# Replacements in a minibinder against a PqqD family protein

The starting design is a 92-residue minibinder with no well-defined position on its target, the PqqD family protein of the HPr-rel-A system from Rhodocyclus tenuis. All structures and changes in binding described here are predicted, not measured.

Target sequence: MIRYGLYSSSLVFRHFDGGDLSVVFDPRSGDTHLLDAVSFETCQVLVSGPATVDQIKRSMLVEFTAEDPAMICQAVDAAIERLRYSGLLGSVSN

Starting design: MSLEELIKKLKEKMEPYLTPEQREKLDHMEITVYDENGFFIGTEEDGAGDGLALAPNATPAVTVDEDGNIVFVFAAQNEDGDVVFILIRIPN

Structure prediction before any mutation:
Amino acid sequence: MIRYGLYSSSLVFRHFDGGDLSVVFDPRSGDTHLLDAVSFETCQVLVSGPATVDQIKRSMLVEFTAEDPAMICQAVDAAIERLRYSGLLGSVSN
Amino acid sequence: MSLEELIKKLKEKMEPYLTPEQREKLDHMEITVYDENGFFIGTEEDGAGDGLALAPNATPAVTVDEDGNIVFVFAAQNEDGDVVFILIRIPN
Repeated sequence: MIRYGLYSSSLVFRHFDGGDLSVVFDPRSGDTHLLDAVSFETCQVLVSGPATVDQIKRSMLVEFTAEDPAMICQAVDAAIERLRYSGLLGSVSN
Repeated sequence: MSLEELIKKLKEKMEPYLTPEQREKLDHMEITVYDENGFFIGTEEDGAGDGLALAPNATPAVTVDEDGNIVFVFAAQNEDGDVVFILIRIPN
């Protein structure tokens, strides 16, 4: 069972004016990354601590109730992969 | 730094993401500044970018909006060290 956690507590998240545009600023690298809605909300879960994919999916299904559950679950998988590639989260051992 | 110096640095950092045709449109870019909570502060016309500093190796988020405009988002810091966000639209 794999848990994911954010690498840094210093990340700065921003959602602009109720639109669909969200970003995260990583002060370690100076990079700003574009986040879709599911990626943004995934990070909000992880701010509270490491979580498994199943825990993240359950939270996203509660958050995005008007959406197709299968689409939300696929979006979570894609979000984790993209966030890992961007260096923002990784697997955490017990 | 001054707003003029900030605009020059922003253009330099955006150029690698742009074609030559898009670079010609940099003089028509629209700059909007948002605070750390995502609230609108102002535009370039309002002087909203004055006193902001970019990280030396800052890289932007880049996307295309529904109208085909290229959108960049940079993080910057004000004189108090608060993070603000600079959103730039380059018309297509």

Every replacement is made in the binder, and each variant is built on and compared with the working design, the best one so far.

## Asp35Trp + Phe85Ile

Asp35 lies in a loop and Phe85 on the fourth strand, neither with contacts that can be assigned yet. The variant should bind the target less tightly than the starting design. It too lacks a reliable placement, so contacts cannot explain the drop. The starting design stays.

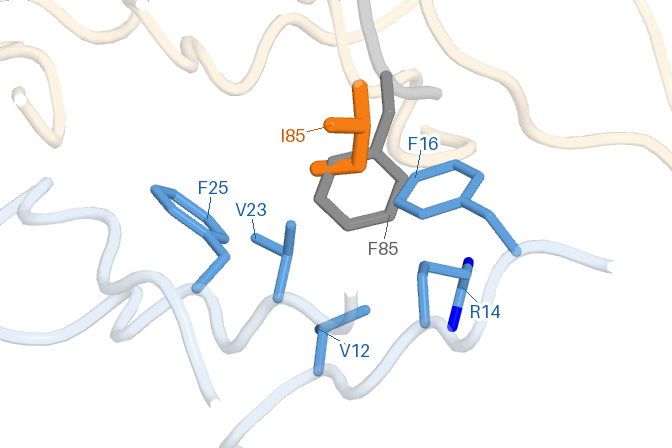
Phe85Ile near target Val12, Arg14, Phe16, Val23 and Phe25, with the old side chain gray, the new one orange and the target's residues blue. Here and below, any dashes link polar atoms that lie close in one sampled model; only those that persist from model to model count as bonds in the text.

## Tyr34Glu + Ala55Pro

Both positions are in loops, with no known partners. Once Tyr34Glu + Ala55Pro is introduced, the predicted interaction strengthens, and the binder takes up a defined position. Glu34 forms a salt bridge with target Arg14, while Pro55 rests against target Phe25 and Gly30. Charge pairing and a rigid ring against an aromatic side chain could each help, though their shares are unknown. This becomes the working design.

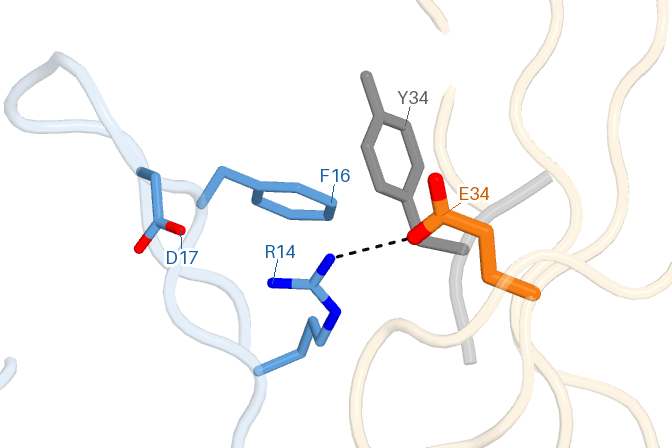
Tyr34Glu with target Arg14, Phe16 and Asp17.

## Leu6Lys + Ile70Leu

Leu6 in the first helix and Ile70 on the third strand have no lasting contact with the target. Predicted binding verdict: worsened. The new residues also stay clear, but binder Ala61 loses its backbone hydrogen bond to target Thr32. Altered packing within the binder may shift that strand. Neither replacement is kept.

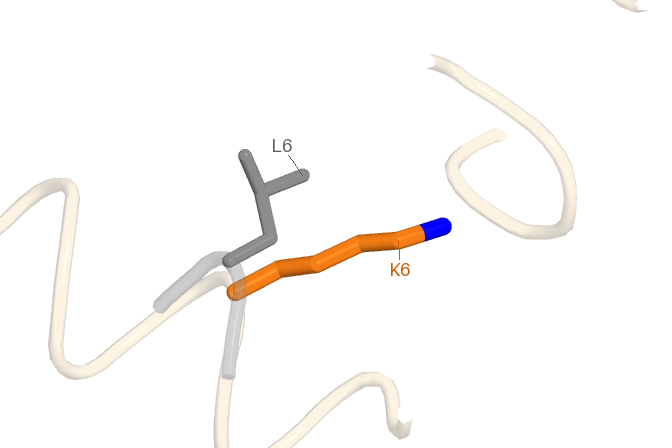
Leu6Lys, with no target residue close enough to draw.

## Asn37Lys + Ile41Leu

Of these loop residues, Asn37 grazes target Arg14 and Ile41 makes no regular contact. All told, the variant is predicted to bind more strongly. Lys37 still only grazes Arg14 and Leu41 remains off the interface, so the contacts leave the gain unexplained. Both are carried forward.

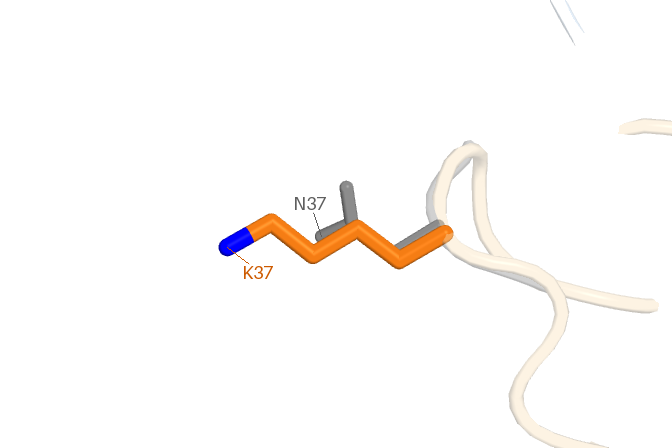
Asn37Lys, with no target residue within drawing range.

## Ala58His + Ala75Leu

Ala58, in a loop, brushes target Gly30 and Asp31, and Ala75, on the third strand, sits against target Phe25. What this pair does, in the prediction, is sharply reduce binding. The binder no longer has a dependable placement. Both side chains grow considerably, and either may crowd a spot where only a methyl group fits. Both alanines stay.

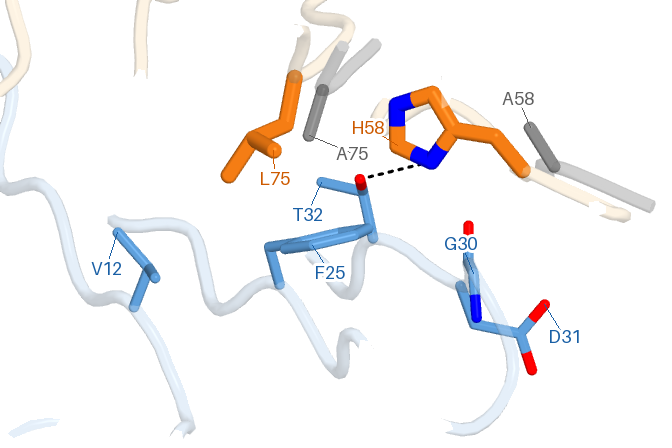
Ala58His + Ala75Leu with target Val12, Phe25, Gly30, Asp31 and Thr32.

## Glu36Ser + Val73Ser

Glu36, in a loop, leans on target Val12, while Val73 on the third strand contacts target Phe16 and Val23. This combination greatly weakens predicted affinity, and the binding arrangement becomes uncertain. A small polar serine at 73 would cover those hydrophobic target residues poorly, though the change at 36 may contribute. The variant is dropped.

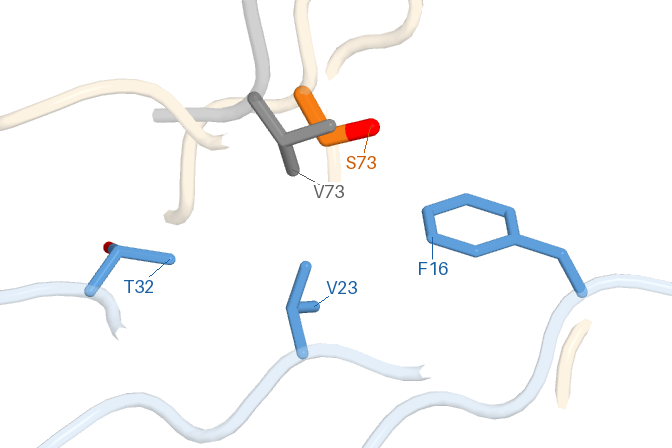
Val73Ser with target Phe16, Val23 and Thr32.

## Asn57Thr + Phe74Leu

Loop residue Asn57 lightly touches target Ser29 and Asp31, and Phe74 on the third strand just reaches target Thr32. The variant should bind less tightly than the working design. Thr57 gains a hydrogen bond to the backbone of target Ser29 and Leu74 keeps the faint Thr32 contact, but binder Pro55 comes away from target Phe25. The lost packing may outweigh the new bond. The working design stands.

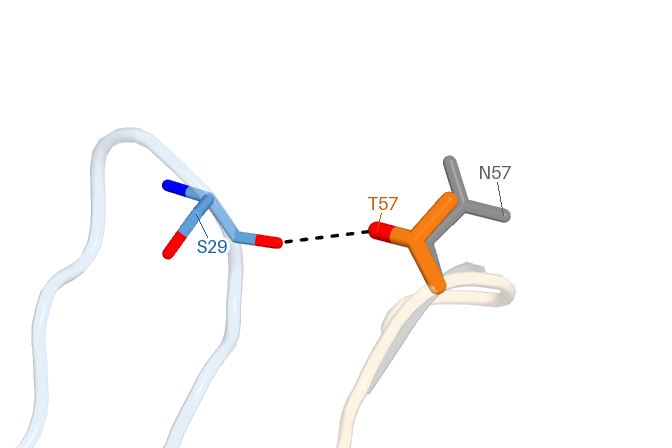
Asn57Thr with target Ser29.

## Pro60Ser + Val73Ala

Pro60, in the loop before the second strand, skims target Thr32, and Val73 lies against target Phe16 and Val23. Once both are replaced, the modelled interaction weakens greatly, leaving no clear docking position. Alanine is nonpolar but short, which suggests that size matters at 73 too. Losing proline may also loosen the loop. Neither change is retained.

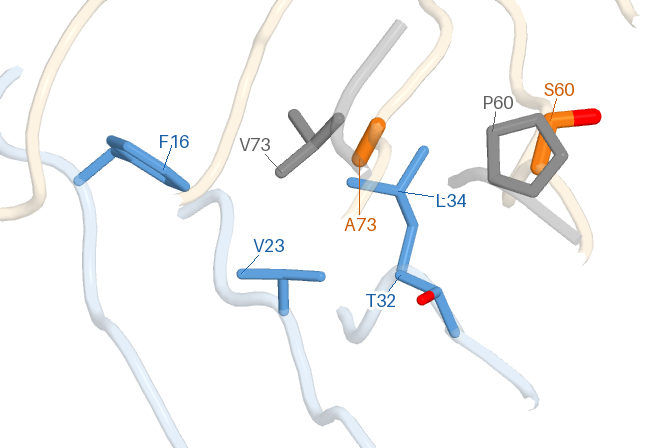
Val73Ala + Pro60Ser with target Phe16, Val23, Thr32 and Leu34.

## Glu36Leu + Phe85Glu

Glu36 contacts target Val12, and the ring of Phe85 spans target Val12, Arg14, Val23 and Phe25. Predicted binding verdict: much worse. No convincing complex remains. Despite the nearby arginine, glutamate at 85 would put a charge into a mostly hydrophobic patch, a plausible cause that cannot be separated from Glu36Leu. The pair is discarded.

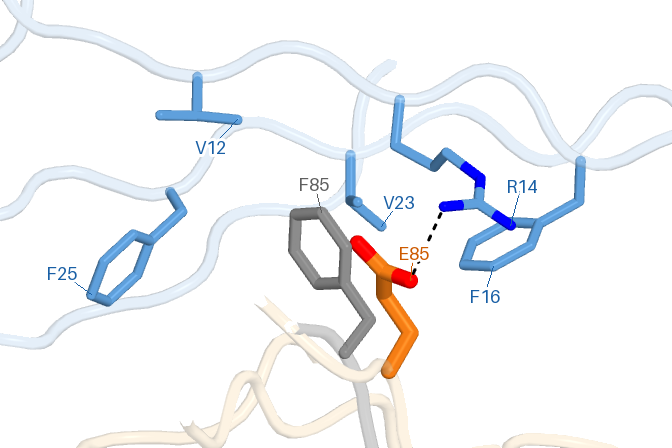
Phe85Glu with target Val12, Arg14, Phe16, Val23 and Phe25.

## Glu36Gln + Ala61Glu

Glu36 again starts against target Val12. Ala61, on the second strand, makes a backbone hydrogen bond with target Thr32 and nestles against Thr32 and Leu34. All told, the variant is expected to bind far more weakly, and its placement is unresolved. A long, charged side chain at 61 may keep the two backbones apart. Each replacement of Glu36 so far accompanies a change in the hydrophobic interface, so its own importance is unclear. The working design is unchanged.

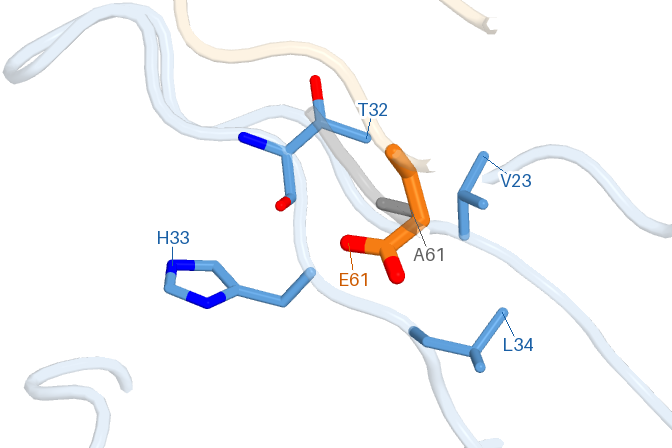
Ala61Glu with target Val23, Thr32, His33 and Leu34.

## Leu26Ile + Asp50Leu

Leu26 in the second helix and Asp50 in a loop both lie off the interface. What these replacements do is boost predicted binding. Neither new residue engages the target, and two contacts lapse: binder Glu36 with target Val12, and binder Pro55 with target Gly30. Those contacts seem dispensable, but the gain has no visible source at the interface. This is the new working design.

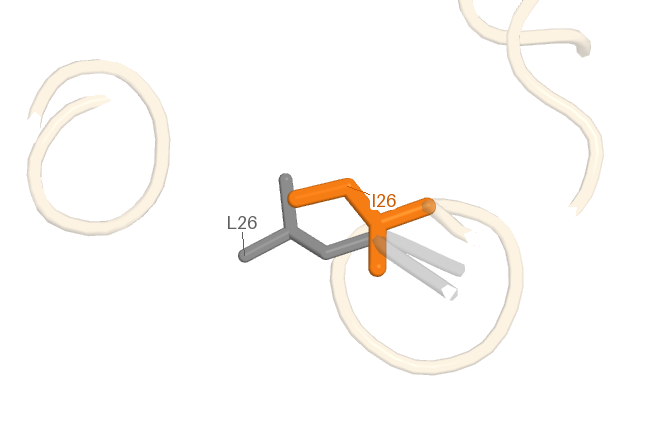
Leu26Ile, with no target residue near enough to show.

## Met1Ser + His28Asn

Met1 at the chain's start and His28 in a loop have no consistent target partners. The pair improves predicted affinity. Ser1 and Asn28 have no such partners either, so any effect is presumably indirect. Both join the working design.

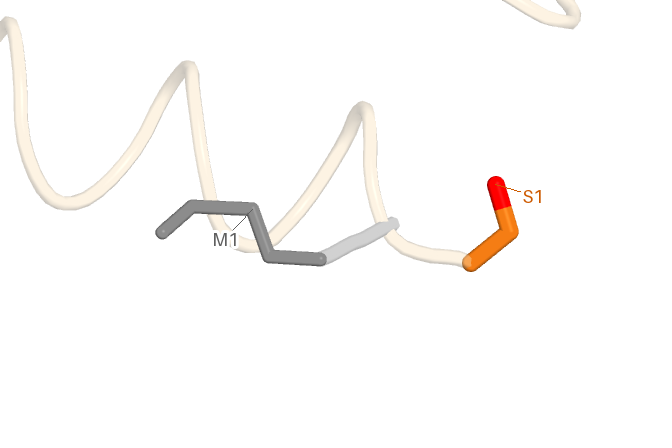
Met1Ser, with the old binder laid onto the new pose and no target residue close enough to draw.

## Asp35Ser + Val71Ile

Asp35 brushes target Arg14, while Val71 on the third strand makes no stable contact. The variant should bind about as well as the working design. Ser35 gives up the Arg14 contact and the longer Ile71 just reaches target Leu21. These marginal contacts may matter little, or may cancel. The variant is not adopted.

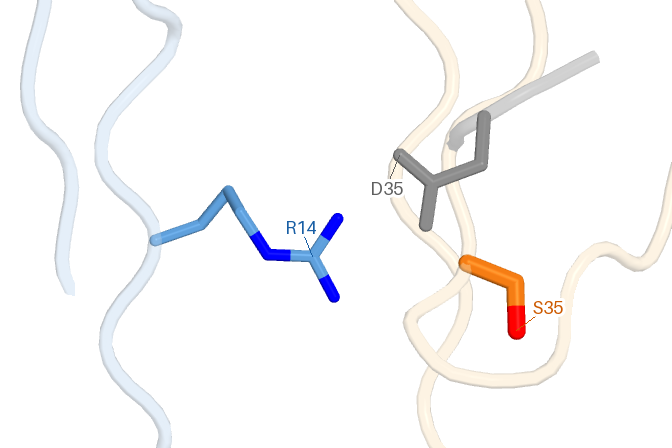
Asp35Ser with target Arg14, the old binder laid onto the new pose.

## Asp35Asn + Asn57Ile

Asp35 grazes target Arg14, and Asn57 now skims target Ser29 and Gly30. Once these replacements are introduced, the computed interaction weakens. Asn35 retains its light contact, and Ile57 keeps both of its own while adding a faint one with target Asp31. Since serine at 35 appears tolerated, lost charge is an unconvincing explanation. A β-branched residue may suit the loop at 57 poorly, as Thr57 also hints, but neither is tested alone. The pair is set aside.

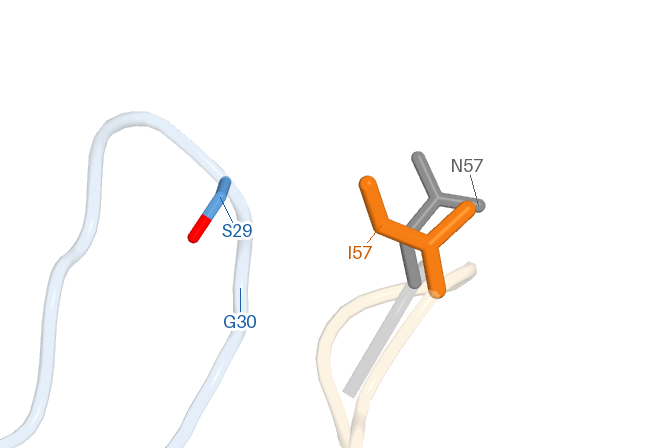
Asn57Ile with target Ser29 and Gly30.

## Asp35Glu + Pro60Glu

Asp35 and Pro60 make only glancing contacts, with target Arg14 and Thr32 respectively. Predicted binding verdict: worsened. Glu35 forms a salt bridge with Arg14 and Glu60 still skims Thr32, but binder Thr59 stops packing against target Asp31 and binder Ala61 loses its backbone bond to Thr32. Proline may hold this stretch in shape for strand pairing, a benefit the added salt bridge apparently cannot replace. Neither glutamate is kept.

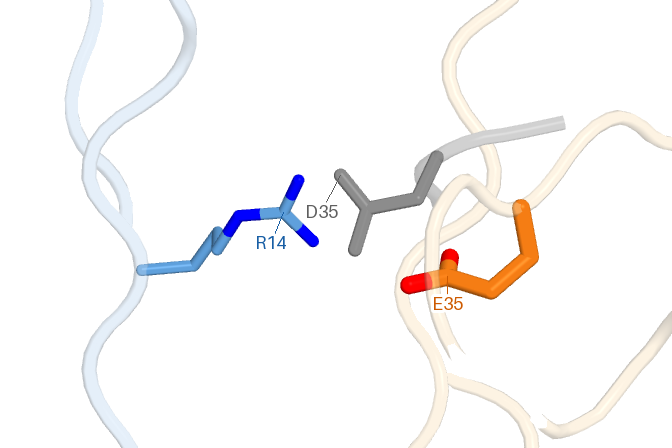
Asp35Glu with target Arg14.

## Asp35Trp + Val73Ser

Asp35 sits at the fringe of target Arg14, and Val73 covers target Phe16 and Val23. All told, the variant is predicted to bind far more weakly, with no trustworthy placement. Tryptophan's bulk may contribute, but every variant that shrinks Val73 loses its pose, whatever the accompanying replacement. That points to the valine's hydrophobic packing. The variant is rejected.

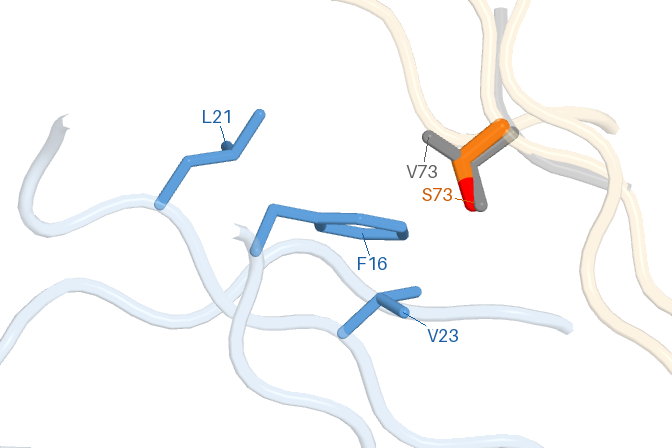
Val73Ser with target Phe16, Leu21 and Val23.

## The final design and what the target favors

The best design carries Tyr34Glu, Ala55Pro, Asn37Lys, Ile41Leu, Leu26Ile, Asp50Leu, Met1Ser and His28Asn. It is predicted to bind far better than the start, through a confidently modelled interface.

Final design: SSLEELIKKLKEKMEPYLTPEQREKIDNMEITVEDEKGFFLGTEEDGAGLGLALPPNATPAVTVDEDGNIVFVFAAQNEDGDVVFILIRIPN

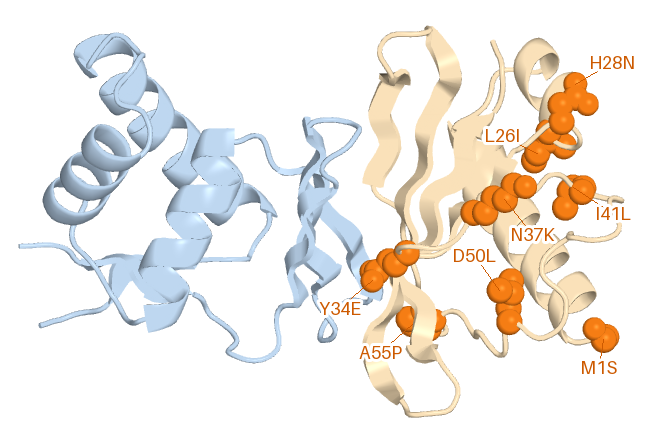
The whole final complex, with the target pale blue, the binder pale orange and side chains that differ from the start as orange spheres.

The predictions favor hydrophobic cover for the target's strands. Binder Phe85 is central, touching target Val12, Arg14, Phe16, Val23 and Phe25. Around it, binder Val73 meets target Phe16 and Val23, Val83 meets Val12 and Phe25, and Leu87 meets Phe16. The compact binder residues Ala75 and Pro55 lie against target Phe25.

They also favor close backbone pairing. Binder Thr59 makes backbone hydrogen bonds with target Gly30 and Thr32, plus a hydrogen bond to Asp31. Binder Ala61 pairs with target Thr32 and fits against Thr32, His33 and Leu34, with binder Thr63 also on Leu34. Small side chains seem suited here, with a rigid proline at 60. Target Arg14 takes an acidic partner, binder Glu34.

Because replacements come in pairs, the cautions are inferences. The predictions disfavor shrinking binder Val73, placing charge at 61 or 85, adding bulk at 58 or 75, and gaining a peripheral polar bond at the cost of the established packing or backbone pairing.